Fitting a minibinder to a RelE/ParE family toxin

How can a small protein cover a mostly helical surface where alanines, leucines and a tyrosine lie among charged side chains? Burying nonpolar groups is generally favourable, but taking water away from a charge is costly unless a partner replaces it. This site, on a type II toxin-antitoxin RelE/ParE family toxin from Planctomycetales, poses that problem for a 63-residue minibinder.

Target sequence, possibly one domain of the protein: MTYSVVVTQRAKDDLRHYYAVAAKHAPETATRWLDRFEDALQTLSANPTRCPLAPENDLVVQPIYQLFFGKRAGRYRALFTIDGNQVLVLHIRRGAMDKAAEADLFG

Starting binder: SVFDGPKDSPEYLADLEQFRRLTQAYIDRRAGDPAKANLVAFLEENYRLIDEQIATSRRALAQ

Computed backbone of the complex, before any changes:
């Protein structure tokens, strides 16, 4: 089954933030980061449940998954849920140490 | 905010202008690549937001 991958406005705002941070510190690497992000999201069109549940899953009843991308130690993760034939990308966060609050996931 | 920083700083404006150049260069390189079309569309919107931030910073520095 092929899923439609939808990026929410909140996740777009997160993307803008992290792209801007990368561009400020290492302009040459910021475009590679964008490519890695896009490539990672494209993988979610197939078998998105292969991804582990996110720590944030214990805060809500809806399954929340995480997809790691980026260089060292999965430095970034996309938080997503599945609704029918759609993958809804909810947030982009730094690693597992930056756990989102319940209000941030859906609000 | 597309780029965090003190709006009345010349260094912030310089950073925004470099960010604009980087974004435009990526768009130009990927414009004909259908695999990157969604990312290019996102960056075109981001580019417009960068221009708004540059205008804001220039007004702040003029005061």

Structures and effects on binding are all computed rather than measured, with each verdict resting on how a structure prediction rates the interface. Each step edits the working design, the best binder so far.

1. Binder V2, in the opening loop, grazes target R16 and A20, while L22 in helix 1 rests on target Y19, A23, P27 and T31. Would a variant with V2->A and L22->F bind less well than the start? Yes, it is predicted to bind less well. No reliable pose emerges, and neither edit can be blamed alone. Both are dropped.

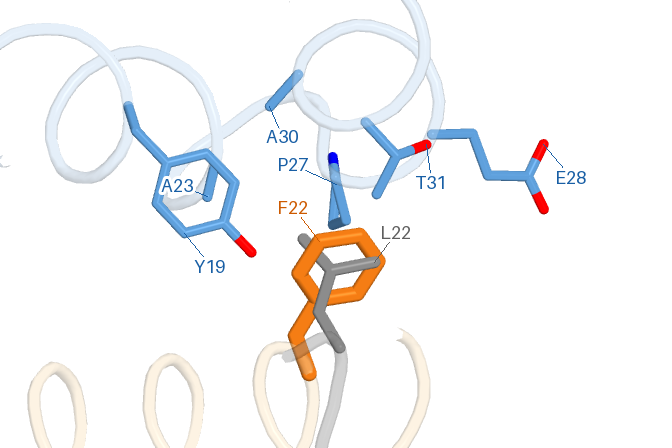
L22->F near target Y19, A23, P27 and T31, with the old side chain gray, the new one orange and target residues blue. Only one of the repeated predictions is pictured each time, with dashes for its possible hydrogen bonds; a bond that most other predictions lack is treated as absent in the text.

2. Is L22->I, at the leucine touching target Y19, A23, P27 and T31, a favourable change? Yes, it is predicted to be favourable, and it is kept. Isoleucine contacts target A23 and P27, while binder Q18 gains a hydrogen bond to the backbone of target A23. Branching nearer the backbone may let the helix settle more comfortably.

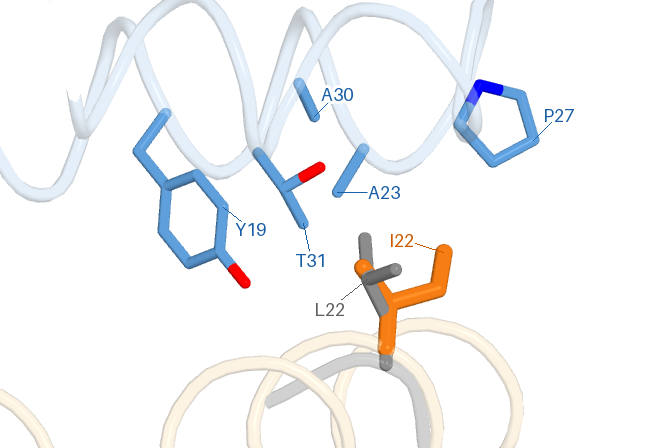
L22->I beside target Y19, A23, P27 and T31.

3. Binder T23 in helix 1 hydrogen-bonds to target Y19. Should we expect T23->Y to leave binding intact, or change it? Expect a large change for the worse. The variant cannot be placed with confidence, plausibly because a bulky ring does not fit where threonine presents its hydroxyl. T23 stays.

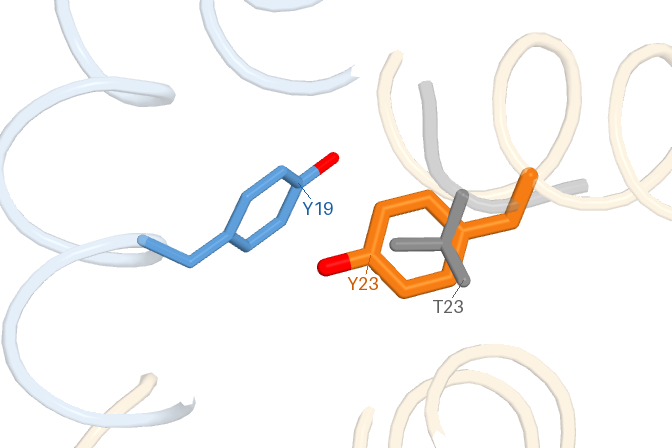
T23->Y beside target Y19.

4. Binder V2 now lies against target A20 and V21. Is V2->P likely to hurt the interaction? Yes, it is predicted to hurt, so valine remains. Proline restricts the backbone and may reshape the loop, but there is no dependable pose to show this.

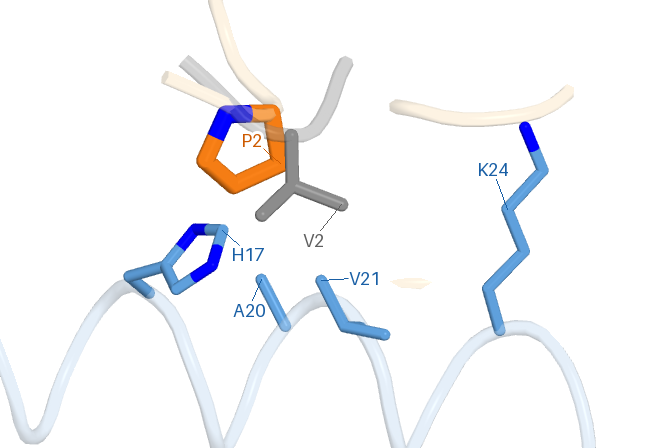
V2->P near target H17, A20, V21 and K24.

5. Binder V2 touches target A20 and V21, and F42 in helix 2 touches target K12, L15 and R16. Do V2->F and F42->M together weaken the interaction? No, the modelled interaction tightens greatly, and both edits join the working design. F2 lies on target R16 and A20, and M42 on target K12 and L15. The ring may cover more surface while flexible methionine fits more easily, though this step cannot divide the credit.

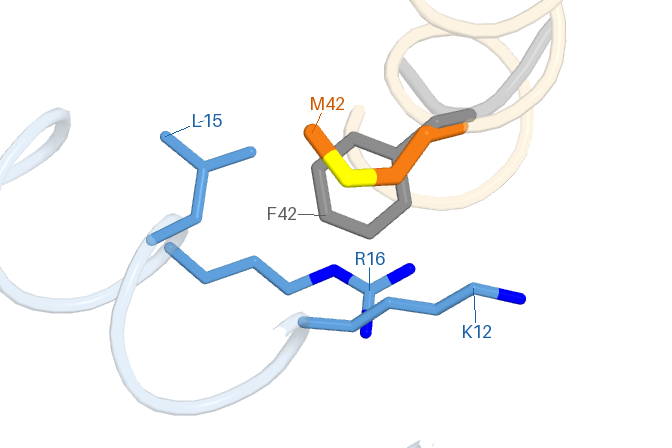
F42->M among target K12, L15 and R16.

6. Binder F2 rests on target R16 and A20. With F2->P, would the binder lose grip? Yes, its predicted grip loosens sharply, and F2 stays. Proline reaches target H17, A20, V21 and K24, but neighbouring binder F3 loses its contact with target K24. The loop seems to rearrange in a way that suits this design poorly.

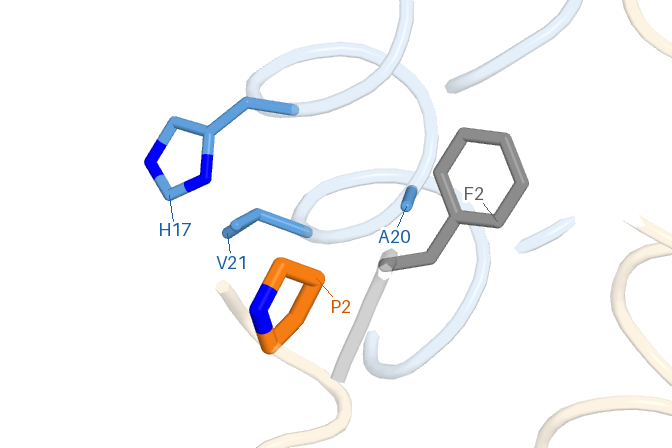
F2->P near target H17, A20 and V21.

7. Binder R30 in helix 1 forms a salt bridge with target D35. Would the R30->K variant bind less well? No, it is predicted to bind better, and it becomes the working design. Lysine only brushes target D35, while binder I22 gains contact with target T31 and binder M42 with target R16. The bridge appears dispensable, and the benefit may come from small adjustments elsewhere.

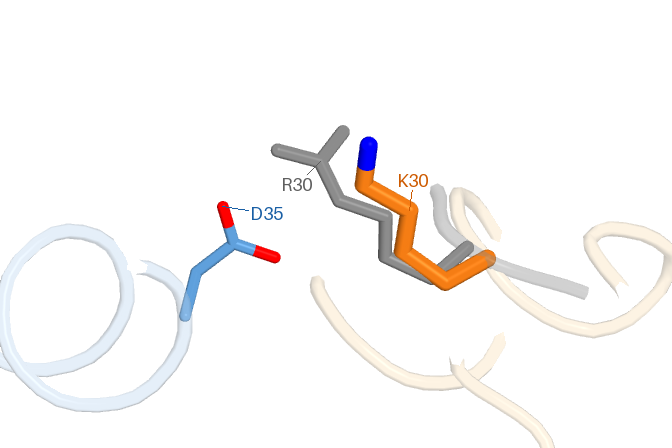
R30->K beside target D35.

8. Binder Y26 in helix 1 lies against target T31 and D35 and hydrogen-bonds to the latter. Is Y26->L favourable for binding? No, it is computed to be strongly unfavourable, and Y26 stays. Leucine keeps only target T31, and the hydrogen bond from binder T23 to target Y19 also disappears. Tyrosine's reach and hydroxyl probably matter, and a new salt bridge from binder K30 to target D35 does not make up for them.

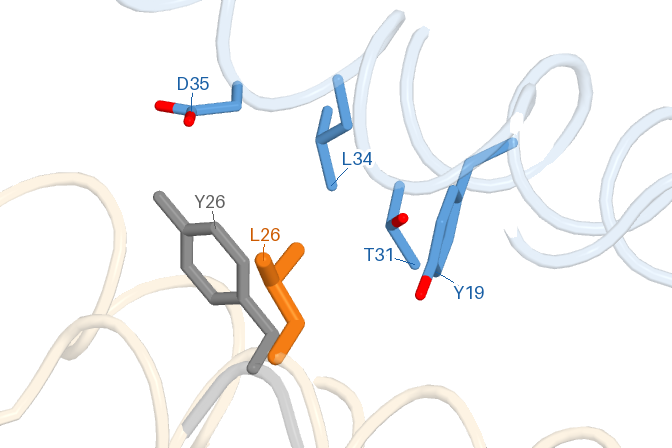
Y26->L near target Y19, T31, L34 and D35.

9. Binder F19 in helix 1 covers target Y19, A20 and A23. Should we expect F19->N to preserve binding, or change it? The predicted change is for the worse, so the edit is dropped. Asparagine touches target P27 instead. A small polar amide is probably a poor cover for a ring and two methyl groups.

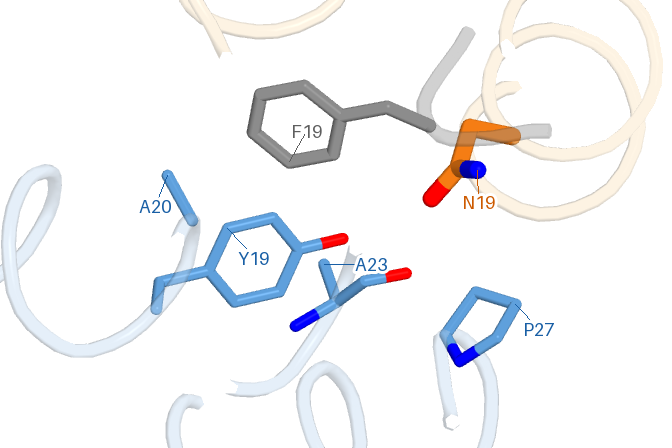
F19->N near target Y19, A20, A23 and P27.

10. Binder F2 now touches target A20, and F19 covers target Y19, A20 and A23. Are F2->P and F19->I together likely to hurt? No, the predicted interaction stays about the same, and the working design is unchanged. P2 meets target R16, I19 meets target A23, and binder F3 gains target Y19. That repacking may explain why proline is tolerated here despite its cost in step 6.

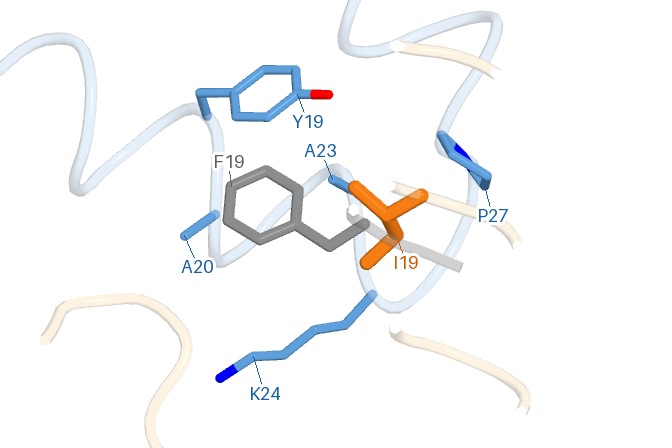
F19->I near target Y19, A20, A23 and K24.

11. Binder M42 sits against target L15 and R16. Does M42->F weaken the interaction? Yes, the modelled interaction weakens greatly, so M42 stays. Phenylalanine keeps both partners and adds target L34, but helix 1 loses contacts, including binder T23's hydrogen bond to target Y19. The rigid ring may disturb how the helices sit. This reversal supports a real contribution from methionine in step 5.

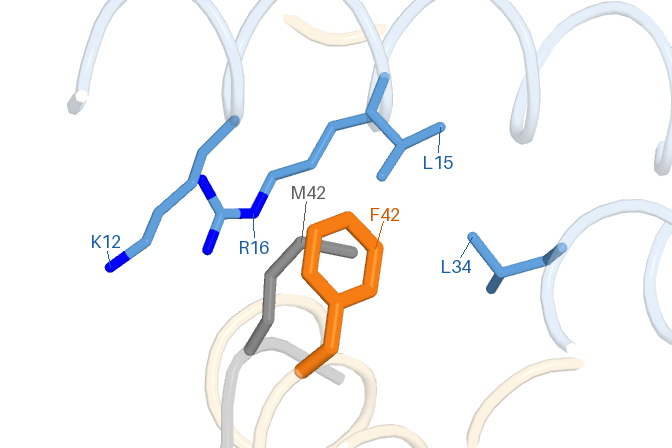
M42->F among target K12, L15, R16 and L34.

12. Binder K36, in the loop between helices, forms salt bridges with target D35 and D39 and hydrogen-bonds to the former's backbone. Binder M42 touches target L15 and R16. Would a variant with K36->S and M42->D lose grip? Yes, its predicted grip loosens greatly, and both edits are dropped. No trustworthy pose results. Losing the bridges or putting a charge against leucine could each be responsible.

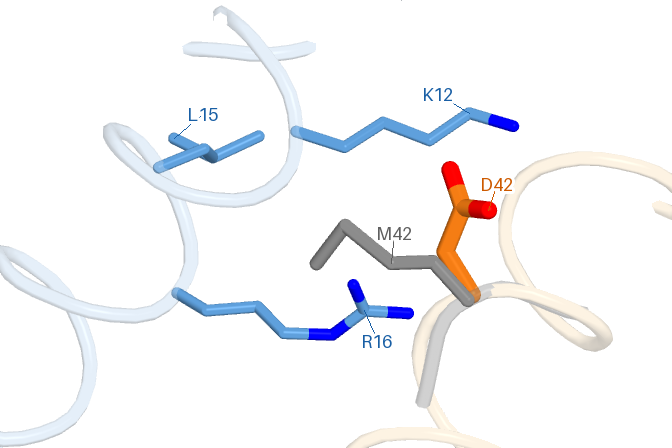
M42->D near target K12, L15 and R16.

13. Would F19->Y, at the binder ring covering target Y19, A20 and A23, make it bind less well? No, it is predicted to bind about as well, and F19 is retained. Tyrosine touches the same residues, suggesting that the ring does the work and the hydroxyl is simply tolerated.

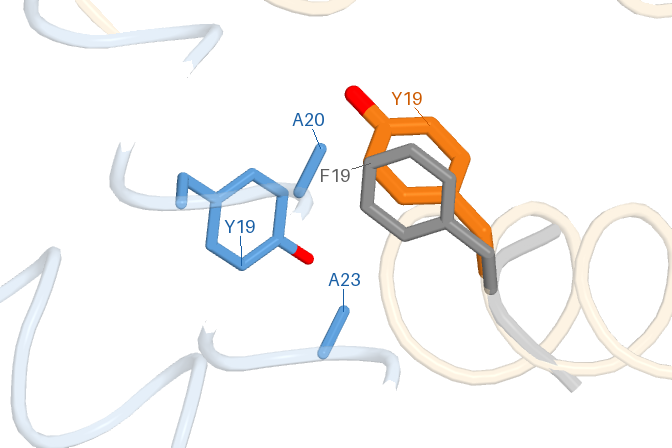
Binder F19->Y beside target Y19, A20 and A23.

14. Binder E45 in helix 2 makes a salt bridge with target R16. Is E45->R a favourable change? No, the prediction is strongly unfavourable, and E45 stays. The variant has no reliable placement, probably because an attraction to the target's arginine becomes a repulsion.

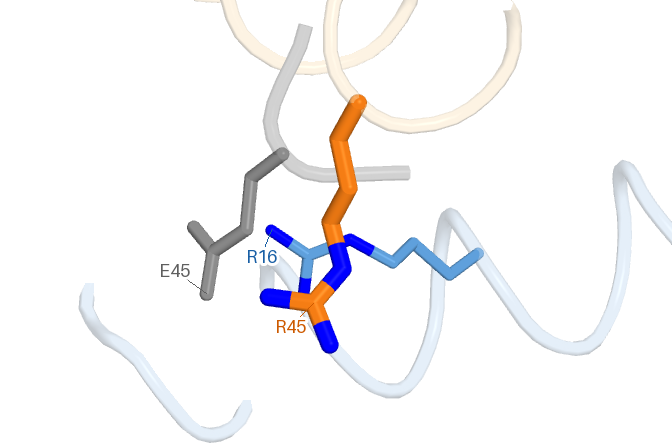
E45->R beside target R16.

15. Binder F3 in the opening loop leans on target A20 and K24. Should we expect F3->D to leave binding intact? No, expect it to become much worse, so F3 stays. The pose is uncertain. Although aspartate could pair with lysine, it likely cannot replace a ring lying on alanine and the lysine's carbon chain.

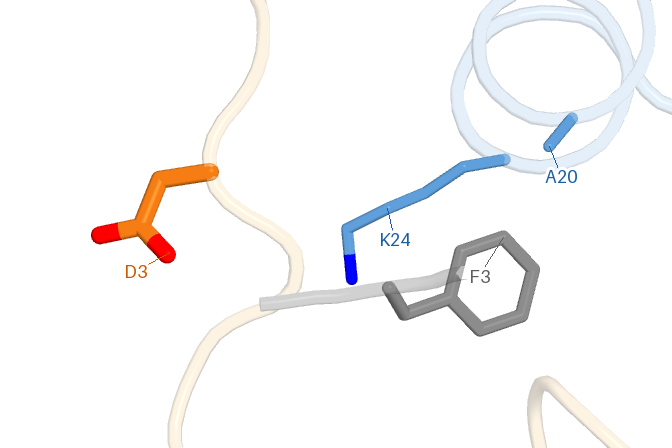
F3->D near target A20 and K24.

16. Binder N38 in helix 2 has no lasting contact with the target. Is N38->H likely to hurt the interaction? Yes, it is predicted to hurt badly, and N38 stays. Histidine finds no steady partner either, yet binder T23 loses its bond to target Y19 and binder L43 leaves target L34. Contacts at the edited position do not explain this result.

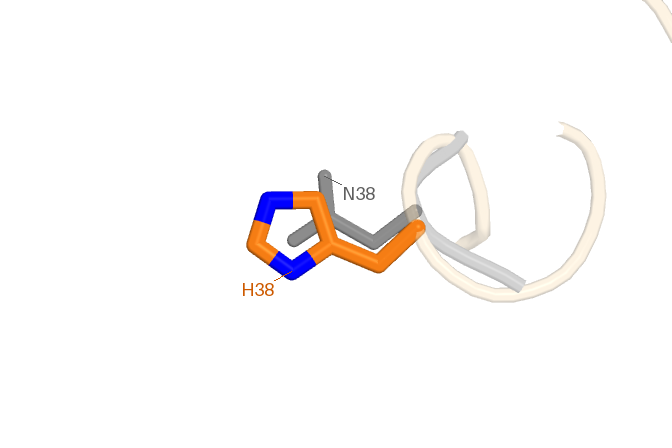
N38->H, with no target residue close enough to be drawn.

17. Binder Q18 in helix 1 rests on target P27. Does Q18->Y weaken the interaction? Yes, the computed interaction is far weaker, and Q18 stays. Tyrosine still touches target P27, but the binder shifts, and its F3 and D15 both lose target K24. Accommodating the larger ring may pull these contacts apart.

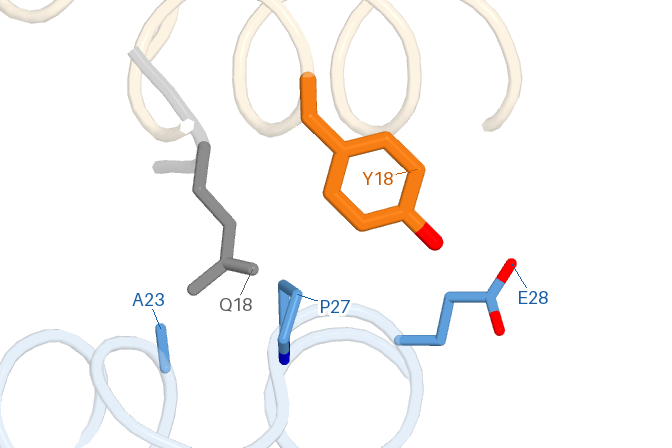
Q18->Y near target A23, P27 and E28.

18. Binder F3 contacts target A20 and K24. If the F3->W variant were made, would it lose grip? Yes, its grip is expected to loosen greatly, so F3 is kept. No convincing pose is found. Together with step 15, this suggests that the position needs a particular size and shape as well as nonpolar surface.

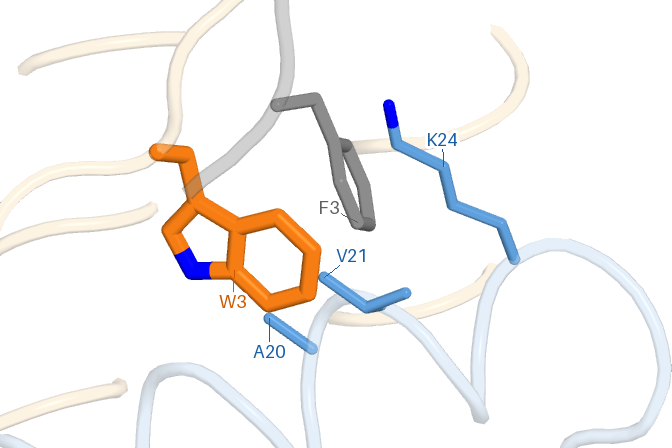
F3->W near target A20, V21 and K24.

19. Binder K30 makes only glancing contact with target D35. Would the K30->F variant bind less well? Yes, it is predicted to bind far less well, and K30 stays. With no dependable pose the reason is tentative, but a positive, water-loving side chain probably suits this acidic neighbourhood better than a nonpolar ring.

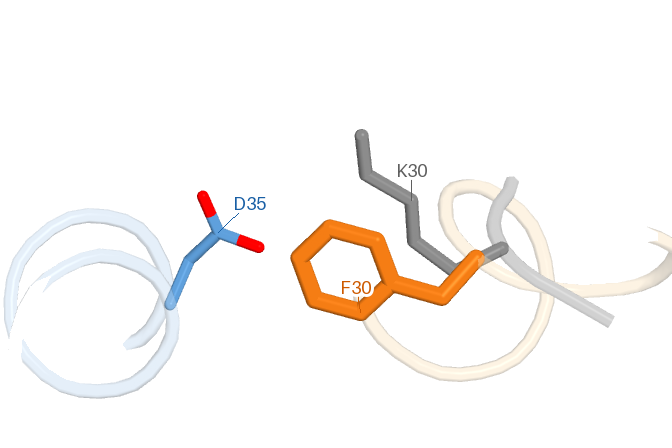
K30->F near target D35.

The best design overall is the working design from step 7, carrying V2->F, L22->I, R30->K and F42->M. Its interface is modelled with confidence, and it is predicted to bind far better than the start.

Final binder: SFFDGPKDSPEYLADLEQFRRITQAYIDRKAGDPAKANLVAMLEENYRLIDEQIATSRRALAQ

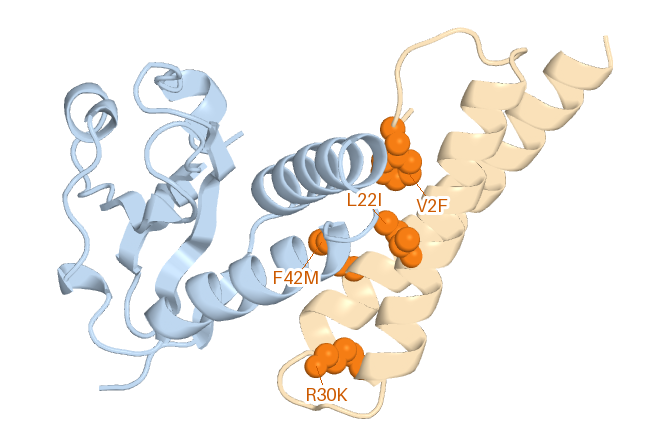
The whole final complex, with the target pale blue, the binder pale orange and side chains that differ from the start as orange spheres.

What does this target want from a binder? Over its nonpolar patch, the predictions favour carefully sized side chains: binder F3 on target A20 and K24, phenylalanine or tyrosine at binder position 19 over target Y19, A20 and A23, isoleucine at 22 against target A23 and T31, and methionine at 42 against target L15 and R16. Binder F2 adds cover over target A20, while binder L39 and L43, never edited, meet target L34.

Around that patch, the predictions favour matched polar partners: hydrogen bonds from binder T23 to target Y19 and from binder Y26 to target D35, an acid at binder position 45 facing target R16, and lysine at 30. Binder K36 pairs with target D35 and D39, though it is never tested alone.

They disfavour bulky rings at binder positions 18, 23, 30 and 42, aspartate or tryptophan at 3, asparagine at 19, leucine at 26 and charge reversal at 45. Proline at 2 is tolerated only alongside F19->I, and histidine at 38 is predicted to be costly even without a steady contact with the target.